Scientist: Our target is a tail protein from a viral metagenome, and the chain we have may be only one domain of it.
Target sequence: MTIAKRRNETPITEYPPDEIHDGSQDVVTAGTAIQLTTTDTSCRLINIFAKAGNTGNVFVGGSTVSSARGMVLEPARSSDWFPIDNVNKIYIDCEGGNTDGVQYCWVV
The binder is a 66-residue minibinder, and this design is the first baseline.
Starting binder: MSKEMRELAEEYAEAVMNGEFTEEQLEEAERLLAEVKSYDSQDARYAAFIFEQALEMYEEREAKAQ

In silico complex, binder last:
Amino acid sequence: MTIAKRRNETPITEYPPDEIHDGSQDVVTAGTAIQLTTTDTSCRLINIFAKAGNTGNVFVGGSTVSSARGMVLEPARSSDWFPIDNVNKIYIDCEGGNTDGVQYCWVV
Amino acid sequence: MSKEMRELAEEYAEAVMNGEFTEEQLEEAERLLAEVKSYDSQDARYAAFIFEQALEMYEEREAKAQ
Repeated sequence: MTIAKRRNETPITEYPPDEIHDGSQDVVTAGTAIQLTTTDTSCRLINIFAKAGNTGNVFVGGSTVSSARGMVLEPARSSDWFPIDNVNKIYIDCEGGNTDGVQYCWVV
Repeated sequence: MSKEMRELAEEYAEAVMNGEFTEEQLEEAERLLAEVKSYDSQDARYAAFIFEQALEMYEEREAKAQ
């Protein structure tokens, strides 16, 4: 009984609906990069938002992020959604005061 | 234009994650990364980060395939 086969090739990968999770991270010491999280956290897309109350820019990158390497996010700006396979590969730093940081959302 | 580089970097990162990244794309990603690092714009810094991440994800997955 194979009369009416569904032709959507991979109905499974986009179902169930998107799961959106969120977190936050503050830089403890400006100039010293810190992971967004140390927890192994698989994801497909992430969006990182510099907090509106930051006193300077936040830098978003890998483990070597600095004022010279990585994305530069002004207060209240976002990275927009970008693909990466684990949240813990992302590090942040800042140039303003201590406790400047980000909020972030990711999709699985 | 640096915006086009952002989009290409995202495309390459997705390709790595989907298992569709080719050796031709690897060579091109390495060239483009070197090029975008020479610019100091928001889009160029974004693209550089994403290209770097794509290459690292690729190398990591290649190592696991051994």
Where does it sit?

Colleague: On a mostly nonpolar patch of the target, formed by G61, M71, F82, P83 and I84, with charged residues R44, E74, D85 and K89 around it. Two binder helices do the work. On helix 1, E10, A13 and M17 lie against P83, and M17 also reaches R44, I84 and D85. On helix 3, F49 covers G61, M71 and F82, Y46 and I50 add to that contact, and R45 hydrogen-bonds through its side chain to the backbone of S67 and G70. At the far end, M57 touches I84 and D85, E60 pairs with K89, and R61 pairs with D85. All of this is computed: both the structures and the effects we discuss rest on how a structure prediction model scores the interface, not on measurement.

Scientist: Hey, E10S, Y46Q and F49I together: good idea or bad idea for binding?

Colleague: Bad idea; predicted binding drops by a large margin. In the baseline, E10 touches P83, while Y46 and F49 share M71 and F82. The variant's modelled interface is too uncertain to read new contacts from. Isoleucine is smaller than phenylalanine, so I49 may cover less of that nonpolar surface, but the three mutations can't be separated. The baseline stays.

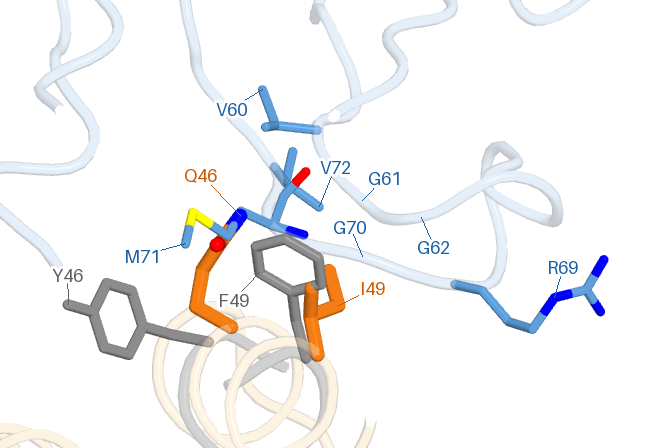
Close-up of Y46Q and F49I laid onto the earlier design's pose, with old side chains gray, new ones orange, and target residues V60, G61, G62, R69, G70, M71 and V72 blue. Here and below, any dashes link polar atoms that lie close in one sampled model; the discussion ignores those that don't recur across predictions.

Scientist: Is it true, as my colleague thinks, that the E10F, F49K, M57N, E60Q variant binds the target more poorly than the baseline?

Colleague: Yes, your colleague is right, as far as the prediction goes, and the loss is large. F49 sits on G61, M71 and F82, M57 on I84 and D85, and E60 pairs with K89. None of the replacements settles into a trustworthy position. One likely problem is K49, which would bring a positive charge to a nonpolar part of the target. The baseline is unchanged.

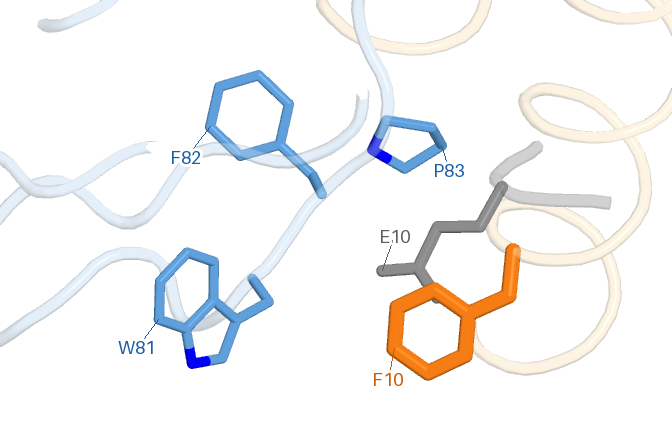
Close-up of E10F laid onto the earlier design's pose, near target residues W81, F82 and P83.

Scientist: Explain whether the E10R, Y46R, E60K, R61K variant gains or loses affinity compared with the baseline.

Colleague: It loses predicted affinity, and heavily. E60 forms a salt bridge with the target's K89, and R61 forms one with D85. The new side chains have no reliable placement. K60 would put a positive charge near K89, which probably hurts, though three other mutations come with it. We keep the baseline.

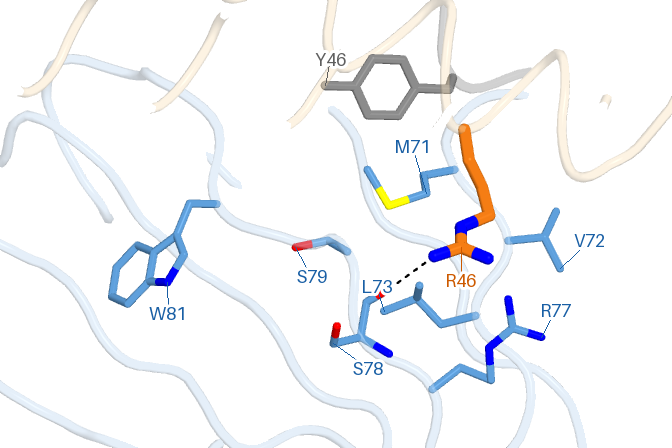
Close-up of Y46R with target residues M71, V72, L73, R77, S78, S79 and W81.

Scientist: Predict the consequence of A13L, E14I, Q42N and F49M for target engagement.

Colleague: Probably much weaker engagement. A13 rests on P83, E14 only grazes it, and Q42 contacts V72 and hydrogen-bonds to its backbone. F49 again covers G61, M71 and F82. The model gives no dependable contacts for the variant. Asparagine is shorter than glutamine, so N42 may not reach V72 as well, but no single mutation can be blamed. The baseline holds.

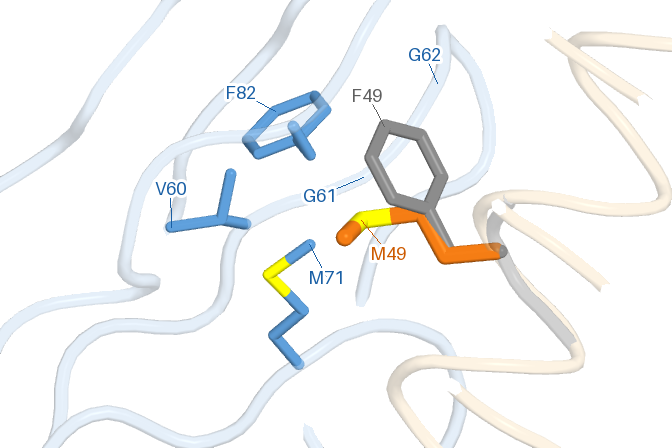
Close-up of F49M laid onto the earlier design's pose, with target residues V60, G61, G62, M71 and F82.

Scientist: Does the R6Q, R45I, M57F variant outperform the baseline at binding?

Colleague: No, it underperforms by a wide margin in the prediction. The binder's R6 has only slight contact with S79 and D80, whereas R45 lies against A68 and G70 and hydrogen-bonds to the backbone of S67 and G70. Isoleucine's nonpolar side chain can't make those hydrogen bonds, a plausible part of the loss. M57F may contribute too, and the new interface is too unsure to say. This variant is dropped.

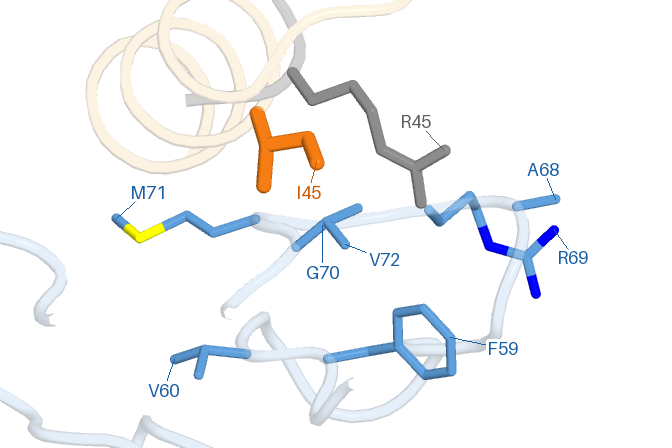
Close-up of R45I laid onto the earlier design's pose, with target residues F59, V60, A68, R69, G70, M71 and V72.

Scientist: Hey, what about E14I, M17D and F49L: good or bad for binding?

Colleague: Bad; the expected drop is large. M17 touches R44, P83, I84 and D85, so D17 would place a negative charge beside nonpolar P83 and I84, and close to the acidic D85. That may be costly, even with R44 nearby. F49L changes the main aromatic contact at the same time, and the resulting contacts can't be read with confidence. The baseline remains.

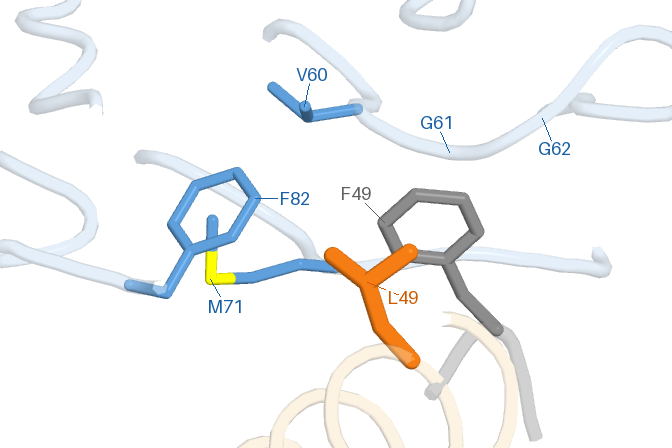
Close-up of F49L with target residues V60, G61, G62, M71 and F82.

Scientist: My colleague thinks the E14V, Q53H, R61H variant binds more poorly than the baseline. Is that true?

Colleague: Yes, and by a large predicted margin. Here the new contacts are readable. V14 now rests against P83, which E14 only grazed, and H53 keeps the contact with I84. But H61 loses the salt bridge that R61 made with D85, and M17 also lets go of D85. The lost charge pairing probably matters more than the added contact at P83. The baseline stays in place.

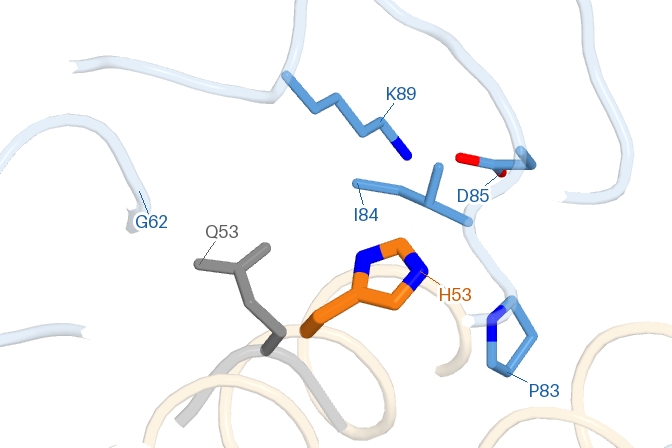
Close-up of Q53H with target residues G62, P83, I84, D85 and K89.

Scientist: Explain whether R45Y, Y46I and F49W together gain or lose affinity against the baseline.

Colleague: They lose it, with a large predicted drop. Three neighbouring contacts change at once: R45 at the S67 to G70 stretch, Y46 at M71 and F82, and F49 at G61, M71 and F82. The model can't place the new side chains firmly. W49 stays aromatic but is larger than phenylalanine, so size may be the difficulty there. The baseline carries on.

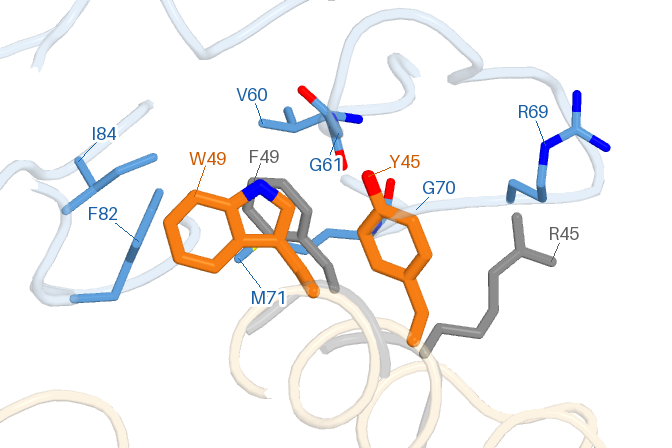
Close-up of F49W and R45Y laid onto the earlier design's pose, with target residues V60, G61, R69, G70, M71, F82 and I84.

Scientist: Predict what E10R, A13G, R45L and I50L do to target engagement.

Colleague: Probably weaken it a great deal. E10 and A13 both touch P83, I50 touches F82, and R45 holds the backbone of S67 and G70. The variant offers no settled interface to compare. Like isoleucine, leucine can't replace arginine's side-chain hydrogen bonds, which may explain some of the loss. The baseline is kept.

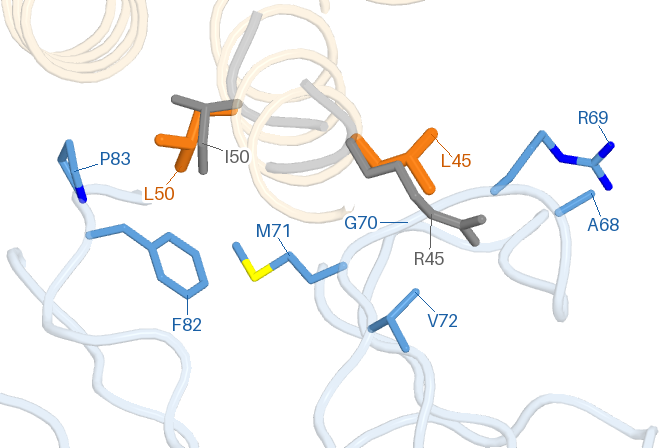
Close-up of R45L and I50L laid onto the earlier design's pose, with target residues A68, R69, G70, M71, V72, F82 and P83.

Scientist: Does the R6L, E14F, R45K, F49I variant outperform the baseline?

Colleague: No, it is predicted to do far worse. R6 and E14 are minor contacts, at S79 and D80 and at P83. R45 and F49 are major ones. K45 keeps the positive charge, so charge at that position evidently isn't enough to save this combination. Which mutation does the damage is unclear, since the contacts aren't resolved. No change to the baseline.

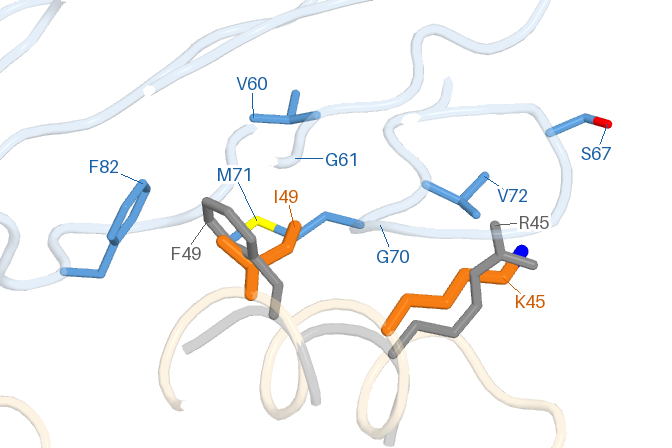
Close-up of R45K and F49I laid onto the earlier design's pose, with target residues V60, G61, S67, G70, M71, V72 and F82.

Scientist: Hey, A13L, M17L and I50T: good idea or bad idea?

Colleague: Bad idea; modelled binding falls sharply. A13 and M17 meet the target at P83, with M17 extending to R44, I84 and D85, while I50 lies on F82. Threonine is more polar than isoleucine, so T50 may suit F82 less well. Again the interface is too uncertain to divide the blame. The baseline survives.

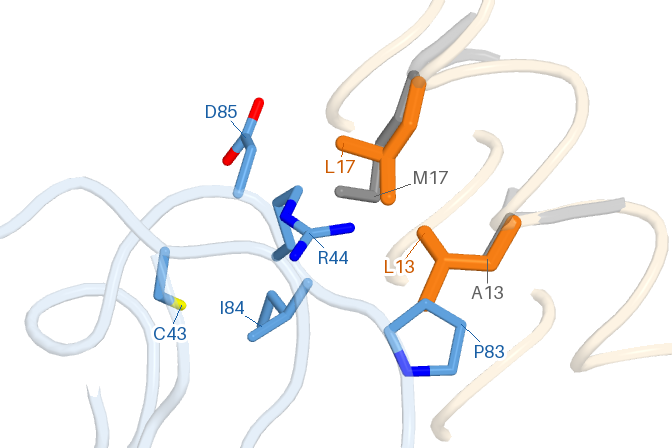
Close-up of M17L and A13L laid onto the earlier design's pose, with target residues C43, R44, P83, I84 and D85.

Scientist: Is my colleague right that the E10I, A15M, Q42K variant binds more poorly than the baseline?

Colleague: No, it is predicted to bind more strongly, a clear improvement. I10 keeps the contact with P83, and M15, like A15, has no steady contact with the target. Q42 gives up its hydrogen bond to V72's backbone, but K42 still touches V72 and gains a salt bridge with E74. That opposite-charge pair probably helps. Y46 also shifts from F82 to S79, hydrogen-bonding to its backbone, and I50 adds M71. The individual shares are unknown. I10, M15 and K42 go into the new baseline.

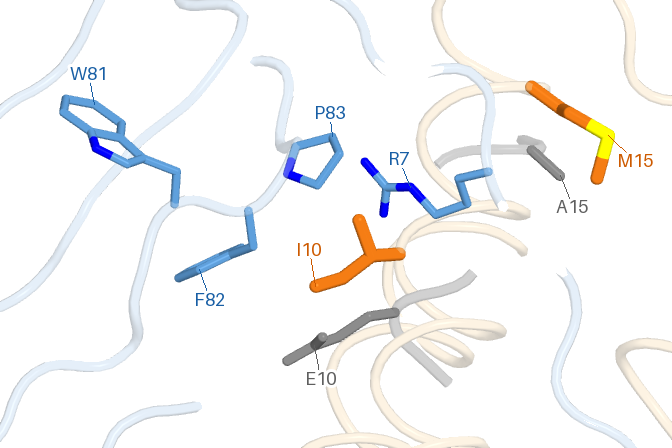
Close-up of E10I and A15M with target residues R7, W81, F82 and P83.

Scientist: Starting from that, explain whether M17L, N18D, Q25D and Q53N gain or lose affinity.

Colleague: They gain predicted affinity, again clearly. N18 only skims R44, while D18 forms a salt bridge with it, a likely contributor because the charges are opposite. L17 touches R44, P83 and D85, giving up I84. N53 keeps I84 and adds a side-chain hydrogen bond to the backbone of P83. D25 has no steady target contact, as before. All four mutations are carried forward, without proof that each one helps.

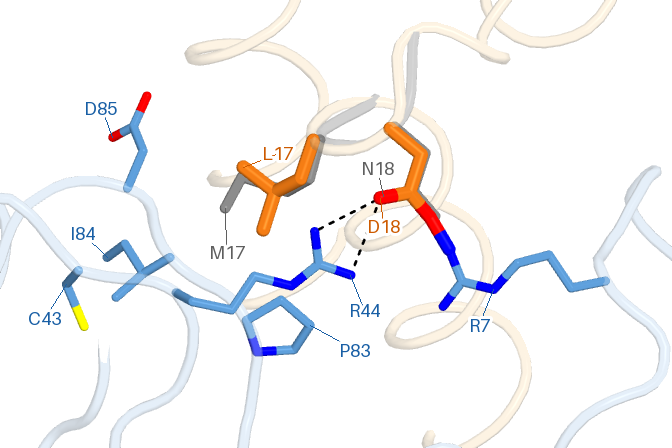
Close-up of M17L and N18D with target residues R7, C43, R44, P83, I84 and D85.

Scientist: Predict the consequence of K3R, L26R and F51M for target engagement.

Colleague: Probably no real change. None of these positions has a steady contact with the target, before or after, which fits the flat result. N53 loses its hydrogen bond to P83's backbone, yet the predicted binding stays about level. The mutations are not adopted.

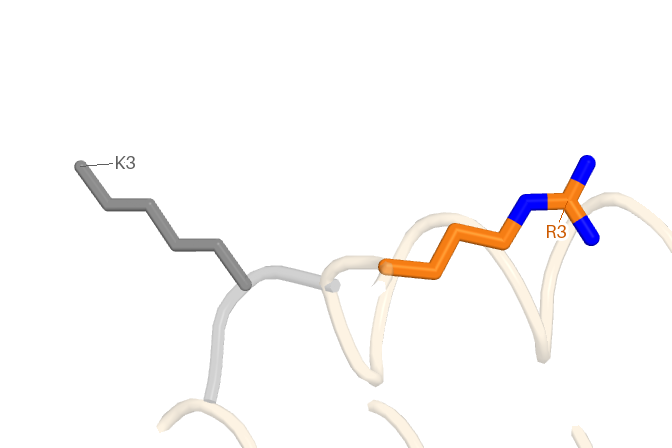
Close-up of K3R, the old binder laid onto the new pose, with no target residue close enough to be drawn.

Scientist: Does the I10F, Y12M, K42G, M57W variant outperform the baseline?

Colleague: No, it falls far behind in the prediction. I10 touches P83, M57 touches I84 and D85, and K42 combines contact with V72 and the salt bridge to E74. Glycine has no side chain to do either job, so K42G is a reasonable suspect. Y12 has no steady target contact. The new arrangement is unresolved, and the other mutations may share the blame. The baseline stands.

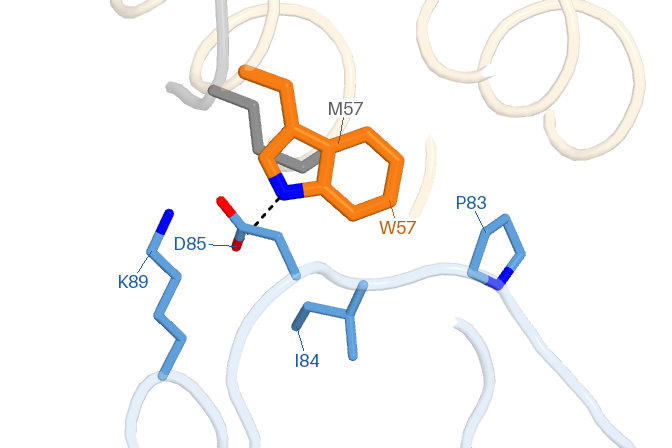
Close-up of M57W with target residues P83, I84, D85 and K89.

Scientist: Hey, D25N, S38K, Y46N and I50V: good or bad for binding?

Colleague: Neither, really; predicted binding holds about steady. N46 keeps M71 but loses S79, and V50 keeps F82 but loses M71. L17 leaves P83 and R45 leaves R69. In return, the binder's R6 hydrogen-bonds to the backbone of S79 and W81, which may offset those losses. Positions 25 and 38 have no steady target contact either way. The baseline isn't replaced.

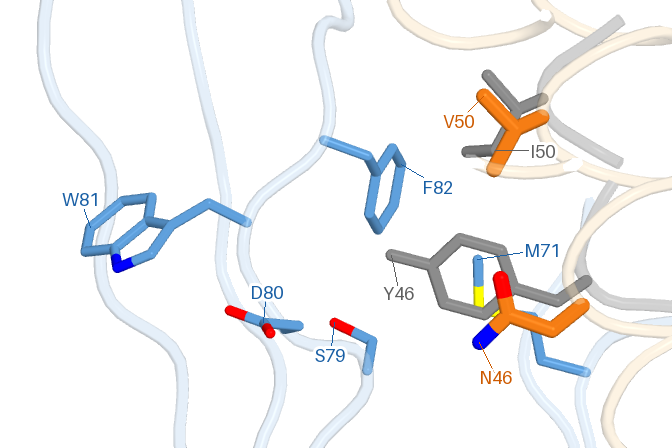
Close-up of Y46N and I50V with target residues M71, S79, D80, W81 and F82.

Scientist: Is it true that the E11D, Y12H, E20P, R61N variant binds more poorly than the baseline?

Colleague: Yes, much more poorly, by the prediction. E11 touches the target's R6, whereas D11 forms a salt bridge with the target's R7. R61 has only slight contact with D85 in this baseline, and N61 has none that lasts. Positions 12 and 20 make no steady target contact before or after. These contacts don't account for so large a drop. The baseline is retained.

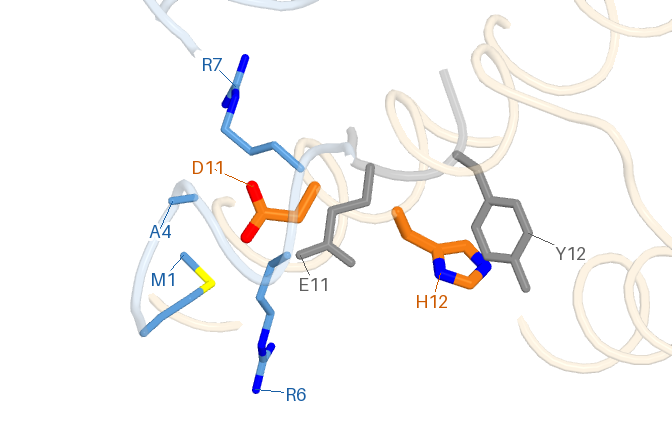
Close-up of E11D and Y12H with target residues M1, A4, R6 and R7.

Scientist: So which design comes out on top?

Colleague: The one carrying E10I, A15M, M17L, N18D, Q25D, Q42K and Q53N, predicted to be far better than the start.
Best binder: MSKEMRELAIEYAEMVLDGEFTEEDLEEAERLLAEVKSYDSKDARYAAFIFENALEMYEEREAKAQ

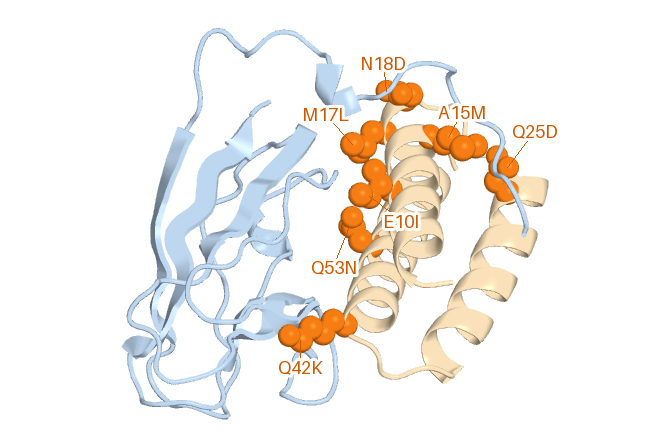
The whole final complex, target pale blue and binder pale orange, with side chains that differ from the start shown as orange spheres.

Scientist: What does this target want from a binder?

Colleague: The predictions favor a nonpolar centre with matched charges around it. F49 is the centre, on G61, M71 and F82; isoleucine, leucine, methionine, tryptophan and lysine there all appear in variants that fall far behind, though always with other mutations. R45 looks similar: isoleucine, leucine, tyrosine and lysine all come with large losses. Keep arginine for the backbone of S67 and G70.

Around them, position 50 wants a nonpolar side chain, and valine seems tolerated. Position 46 is more forgiving, since asparagine sits in a variant that holds level. Near P83, I10 and L17 belong to improved designs, but L17 also appears in a poor one, so context matters. M57 is best left alone on present evidence.

For charge, the favored pairs are K42 with E74, D18 with R44, and E60 with K89. R61 near D85 is also worth keeping, though no variant tests it alone. Avoid reversing charge at 60 or putting an acid at 17. And don't expect much from positions that never touch the target: K3R, L26R and F51M leave the prediction about where it was.